The target is the histone acetyltransferase Rv0428c-like SH3 domain-containing protein from Actinomycetes.

Target sequence: MRITGSDVGRRVSVRRVLEVGPEGRPVFGDVVGELLSWTDGRLAVRRRDGAVVEVDERALVAGKTVPPPPARRGRRRGAGGDG

Starting antibody Fv, numbered sequentially along each of VH and VL: VH: QVQLVQSGAEVKKPGASVKVSCKASGYTFTNYIIHWVRQAPGQGLEWMGRIHLFFNIIKYAPRLQDRVTMTRDTSTSTVYMELSSLRSEDTAVYYCAREFVFTGLDYWGQGTTVTVSS VL: DVVMTQSPLSLPVTLGQPASISCKSSQSLFDSNIGNLLHWFQQRPGQSPRRLIYKASNRSSGVPDRFSGSGSGTDFTLKISRVEAEDVGVYYCMQSKQGTPTFGQGTRLEIK

Modelled complex:
Amino acid sequence: MRITGSDVGRRVSVRRVLEVGPEGRPVFGDVVGELLSWTDGRLAVRRRDGAVVEVDERALVAGKTVPPPPARRGRRRGAGGDG
Amino acid sequence: QVQLVQSGAEVKKPGASVKVSCKASGYTFTNYIIHWVRQAPGQGLEWMGRIHLFFNIIKYAPRLQDRVTMTRDTSTSTVYMELSSLRSEDTAVYYCAREFVFTGLDYWGQGTTVTVSS
Amino acid sequence: DVVMTQSPLSLPVTLGQPASISCKSSQSLFDSNIGNLLHWFQQRPGQSPRRLIYKASNRSSGVPDRFSGSGSGTDFTLKISRVEAEDVGVYYCMQSKQGTPTFGQGTRLEIK
């Protein structure tokens, strides 16, 4: 269920606290992508768009490995209206 | 209500070990980080380490890392700190404290006095 | 390790007068996503510390509004606008930006 440093190179989904709002309520955010590294208390996750998101391990709420993203579809359109 | 209740005072001889417990209640135990901080008589606060309870990620103060061990038991919502090879300089009050991420140590235990004397 | 330097270390104050405590860090405590990872604690005689201020300027629940925090980067200040008898104790700053949190030496506030 939970990710570890041995998951570097795997695709992961990570939820972490982004900020603490009024009355101490956390704001959560998810990042999905390749776990590039987990060193010095920080995770680096590369999203599909190429952006690298750093996550402080102290902010982690949840994390798991996930399947590869679906393959890109072929050509944009087949015969009319048939789908 | 959030509470951190620690085990009672201990008297130890040099070279022994001590294990202090910190039982959490009033919140979801695994969603927080527990820190240990100690205070020698008349002195300031010294950070000893932390444990991220859900992921079991532990970081120790470099000066203590060879002698300190932190563990947790999620079934009892309890964190433990064990300090080995005790010296007289380890005489202190030992606190556990909860961190809500990036906001410092928002709740503290009552403290556990450990006295190391020959 | 980040060195946290408090001044003064001893602060005698007349009841009803303001008090100001400085905390300086050897490295910037500012994070562009989170803000200043500097926190203030009060330890009354015989008690556990309690958090007063988090992230430099946010007052904890239940802390009177005569307490305020300010500063950024390496220079931070805790102010008490009007000292009361219950404010006697030791005040600590703590940084949590670097992986090994560190405390200032403490400032002992006393009523003179």

All structures and effects described here are predictions from models, and none has been checked by experiment.

Compared with the starting design, which is the initial reference, the mutant carrying VH Glu99→Tyr/Phe102→Met shows a large predicted loss of affinity. In the reference's CDR-H3, VH Glu99 only grazes target Arg58, while VH Phe102 rests against target Asp56 and Ala59. The substitutions remove a negative charge near an arginine and exchange a rigid ring for a flexible chain. Either could be costly, but the mutant cannot be placed reliably on the target, so its contacts are unknown.

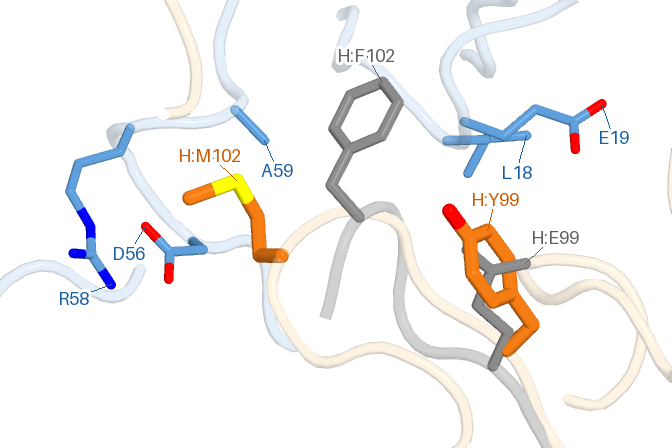
VH Glu99→Tyr/Phe102→Met near target Asp56, Arg58 and Ala59, with the old binder overlaid on the new pose, old side chains in gray, new ones in orange and target residues in blue. Here and below, any dashes link polar atoms that lie close in one sampled model; a bond that most other predictions lack is treated as absent in the text.

With VH His52→Asn, predicted affinity is greatly diminished versus the reference. This CDR-H2 histidine lies against target Arg58 and hydrogen-bonds to the backbone of target Leu60. Asparagine can also form hydrogen bonds, so the ring's reach or packing may be what matters, although the mutant's binding mode is uncertain.

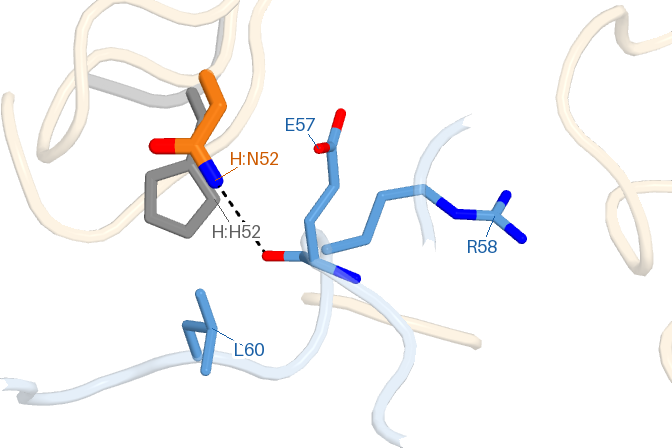
VH His52→Asn beside target Glu57, Arg58 and Leu60.

Against the reference, VH Ile57→Tyr likely loses on binding. The isoleucine, also in CDR-H2, contacts target Trp38 and Glu57. A phenol ring may be too bulky here, but there is no dependable model of the mutant complex to confirm this.

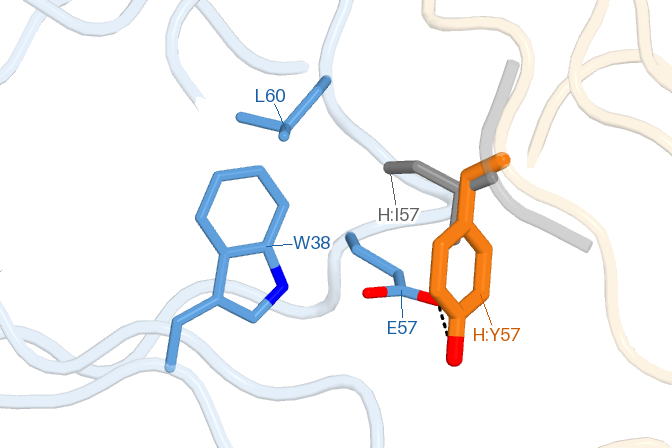
VH Ile57→Tyr with target Trp38, Glu57 and Leu60.

The VH Ile33→Glu/Phe55→Tyr mutant loses to the reference on computed affinity. In CDR-H1, VH Glu33 keeps the isoleucine's contact with target Arg58 and adds a salt bridge, and VH Glu99 now pairs with that arginine too. In CDR-H2, VH Phe55 covers target Arg2, Leu60, Val61 and Ala62; tyrosine gives up the last two while gaining hydrogen bonds to target Arg2 and Gly63.

Elsewhere, the salt bridge from VH Arg50 to target Glu57 disappears, as do the contact of VH Ile57 with target Trp38 and the backbone hydrogen bond of VL Ser96 with target Arg58. The new polar interactions apparently fail to repay these losses, though neither substitution can be blamed alone.

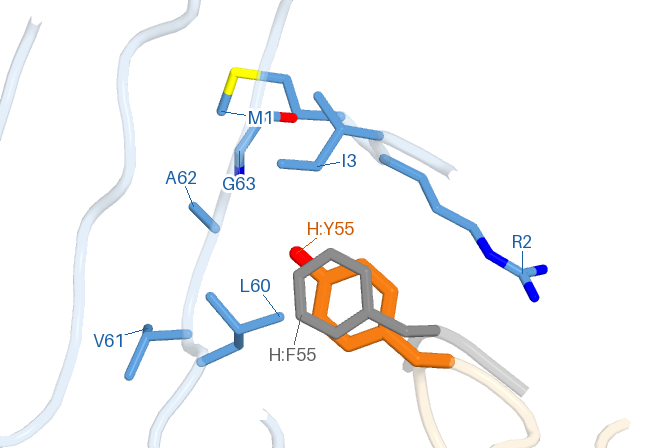
VH Phe55→Tyr among target Arg2, Leu60, Val61, Ala62 and Gly63.

VH Phe55→Leu/Ile57→Glu is predicted to diminish affinity sharply. Leucine offers less surface than phenylalanine to the patch around target Leu60, and the new glutamate puts a negative charge where isoleucine met target Trp38 and Glu57. Poorer packing and charge repulsion are both plausible, but the mutant's position on the target is unresolved.

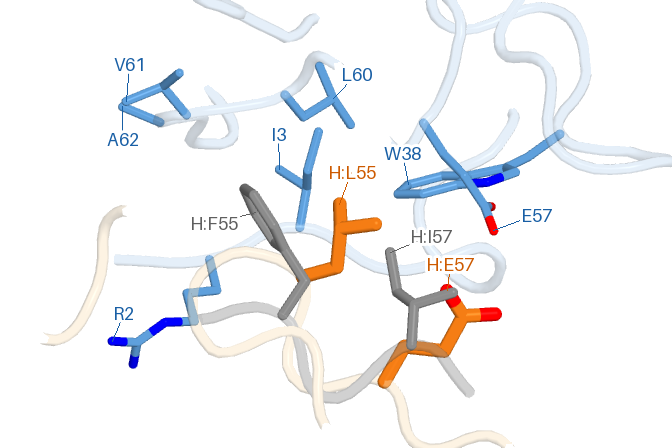
VH Phe55→Leu/Ile57→Glu with target Arg2, Trp38, Glu57 and Leu60 to Ala62.

In comparison to the reference, the binder carrying VH His52→Asp shows a large loss of modelled affinity. A carboxylate might seem a natural partner for target Arg58, but it lacks the histidine's ring and cannot donate a hydrogen bond. No convincing complex emerges, and together with the asparagine result this suggests that a short polar side chain cannot replace the contacts with target Arg58 and Leu60.

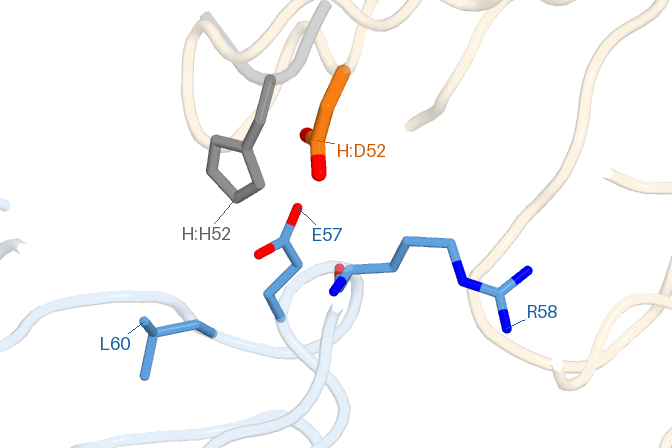
VH His52→Asp beside target Glu57, Arg58 and Leu60.

For VH Ile57→Ser/Phe102→Ile, expected affinity falls below that of the reference. Serine removes most of the hydrocarbon facing target Trp38, and isoleucine replaces the ring over target Asp56 and Ala59. Reduced packing at either site could be responsible, but the mutant's geometry is too uncertain to say.

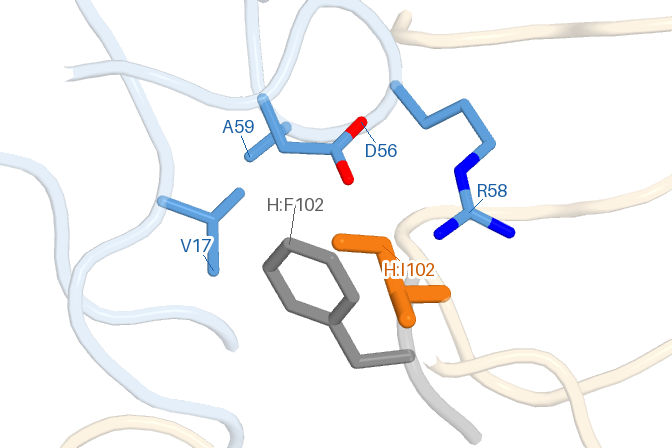
VH Phe102→Ile near target Val17, Asp56, Arg58 and Ala59.

Against the reference, VH Ile57→Leu likely wins on binding. Leucine touches target Trp38 and Glu57 just as isoleucine does, and VH Phe100 loses its contact with target Val20, so the contacts do not explain the predicted gain. Moving the branch one carbon outward may simply give a better fit at the same size. This mutant becomes the reference.

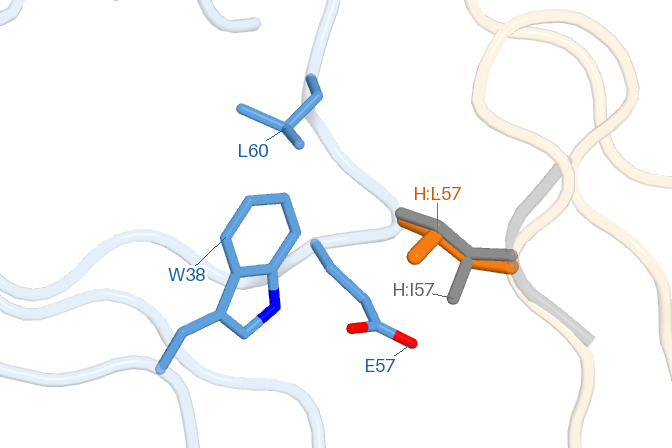
VH Ile57→Leu with target Trp38, Glu57 and Leu60.

The VH Phe54→Ile mutant beats the new reference on predicted affinity. This CDR-H2 position keeps its backbone hydrogen bond to target Arg2, while its packing shifts from that arginine to target Val61. VH Phe100 also gains a contact with target Val17. Pairing hydrophobic side chains with these valines may account for the improvement, and VH Ile54 joins VH Leu57 in the reference.

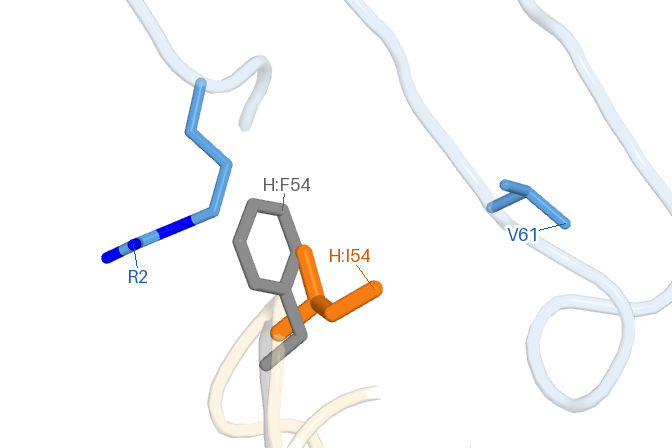
VH Phe54→Ile beside target Arg2 and Val61.

VH Phe102→Leu seems, in the model, to diminish affinity. In the current reference the ring lies on target Ala59, whereas leucine meets target Asp56 and Arg58. VH His52 and Val101 both lose their packing against target Arg58, and VH Phe100 parts from target Val17. The ring may therefore help to seat other interface residues.

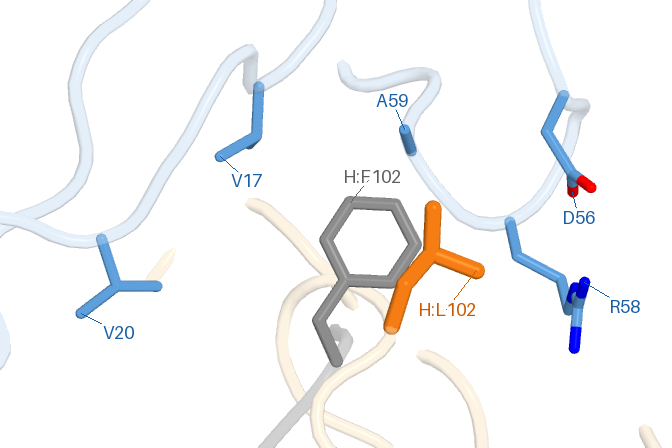
VH Phe102→Leu near target Val17, Asp56, Arg58 and Ala59.

Relative to the reference, the binder carrying VH Phe55→Tyr/VL Lys97→Tyr shows a steep drop in predicted affinity. VH Tyr55 hydrogen-bonds to the backbone of target Gly63 but loses the phenylalanine's packing on that glycine and on target Val61. In CDR-L3, VL Tyr97 keeps the lysine's backbone hydrogen bond to target Arg58. New contacts from VH His52 to the target Arg58 backbone and from VH Phe102 to target Asp56 do not compensate. Both mutants with VH Tyr55 lose target Val61, which casts suspicion on the hydroxyl, but neither tests it alone.

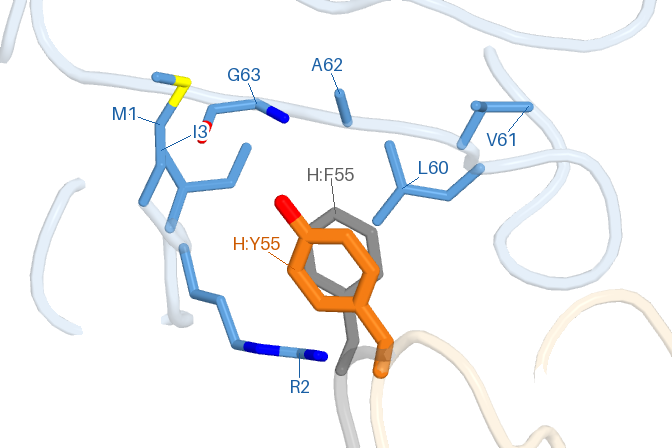
VH Phe55→Tyr with target Arg2 and Leu60 to Gly63.

With VH Thr103→Arg/VL Ser96→Lys, computed affinity is far below that of the reference. VH Thr103 in CDR-H3 touches target Val20, and VL Ser96 in CDR-L3 hydrogen-bonds through its backbone to target Arg58. Long, positively charged side chains probably suit neither a valine nor an arginine neighbor, though no trustworthy structure shows where they settle.

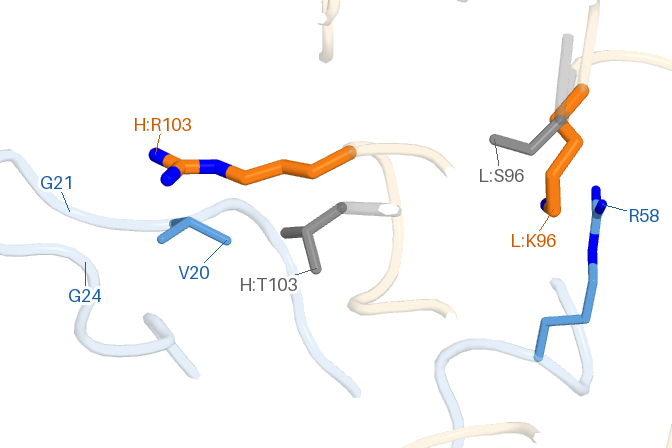
VH Thr103→Arg/VL Ser96→Lys near target Val20, Gly21, Gly24 and Arg58.

Against the reference, VL Lys55→Glu likely loses on binding. The CDR-L2 lysine hydrogen-bonds to the backbone of target Val20, which glutamate scarcely reaches. A shorter side chain that cannot donate to a backbone carbonyl is a reasonable explanation.

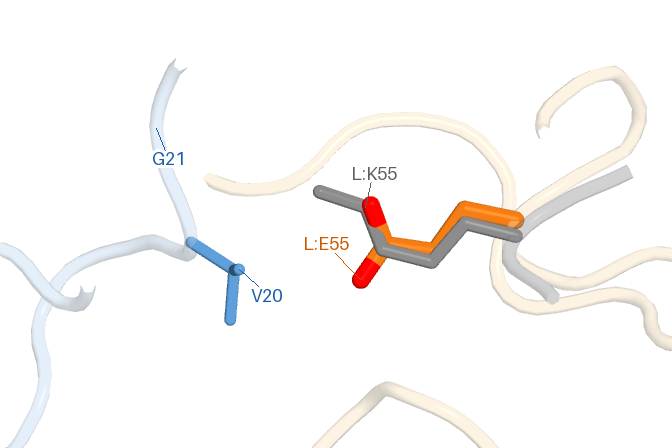
VL Lys55→Glu beside target Val20 and Gly21.

The VL Asn58→Ile/Gly99→Gln mutant wins over the reference on modelled affinity. In CDR-L2, isoleucine settles against the nonpolar ring of target Pro22, which asparagine only brushes. In CDR-L3, glycine makes no lasting contact, whereas glutamine lies against target Gly41 and Arg58 and hydrogen-bonds to target Asp56 and the Gly41 backbone. The backbone of VL Gln98 also gains a hydrogen bond to target Arg58. Both substitutions extend the interface, so their contributions cannot be separated, and both enter the reference.

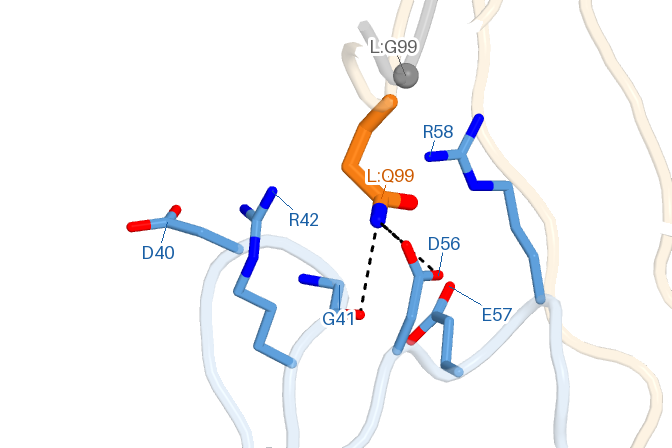
VL Gly99→Gln among target Gly41, Asp56 and Arg58.

VH Phe55→Met/Thr103→Ile is expected to weaken binding. Methionine retains target Arg2, Leu60 and Ala62 but loses Val61, while isoleucine contacts target Val20 as threonine does. VH His52 gains a hydrogen bond to the target Arg58 backbone. The lost valine contact may outweigh that gain, although a cost from VH Ile103 cannot be excluded.

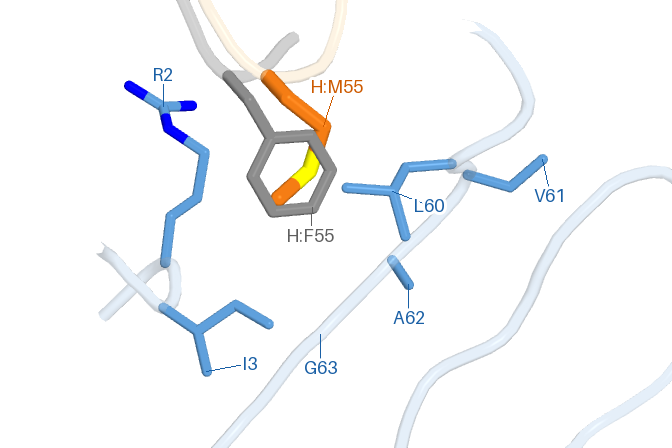
VH Phe55→Met with target Arg2, Leu60, Val61 and Ala62.

The best design overall carries VH Phe54→Ile/Ile57→Leu and VL Asn58→Ile/Gly99→Gln, and is predicted to bind far better than the starting design.

Its sequence: VH: QVQLVQSGAEVKKPGASVKVSCKASGYTFTNYIIHWVRQAPGQGLEWMGRIHLIFNLIKYAPRLQDRVTMTRDTSTSTVYMELSSLRSEDTAVYYCAREFVFTGLDYWGQGTTVTVSS VL: DVVMTQSPLSLPVTLGQPASISCKSSQSLFDSNIGNLLHWFQQRPGQSPRRLIYKASIRSSGVPDRFSGSGSGTDFTLKISRVEAEDVGVYYCMQSKQQTPTFGQGTRLEIK

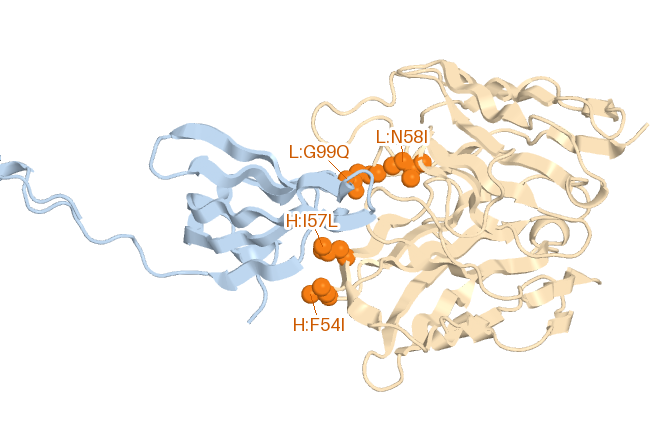
The whole final complex, with the target in pale blue, the binder in pale orange and side chains that differ from the start as orange spheres.

The predictions favor a binder that surrounds target Arg58, with packing from VH Ile33, His52 and Val101 and backbone hydrogen bonds from VL positions 96 to 98. Around this center they favor closely fitted hydrophobic side chains: isoleucine at VH 54 and phenylalanine at VH 55 over target Val61, leucine at VH 57 against target Trp38, and phenylalanine at VH 102 on target Ala59. In VL, they favor lysine at 55 to reach the target Val20 backbone, and the pair of isoleucine at 58 and glutamine at 99 to engage target Pro22, Gly41 and Asp56.

The substitutions to avoid, as modelled, are short polar residues at VH 52, tyrosine at VH 57, leucine at VH 102 and glutamate at VL 55. Replacing VH Phe55 and adding positive charge at VH 103 and VL 96 also look unfavorable, though only double mutants support this. Extra salt bridges or hydrogen bonds do not appear to pay when existing packing is lost along the way.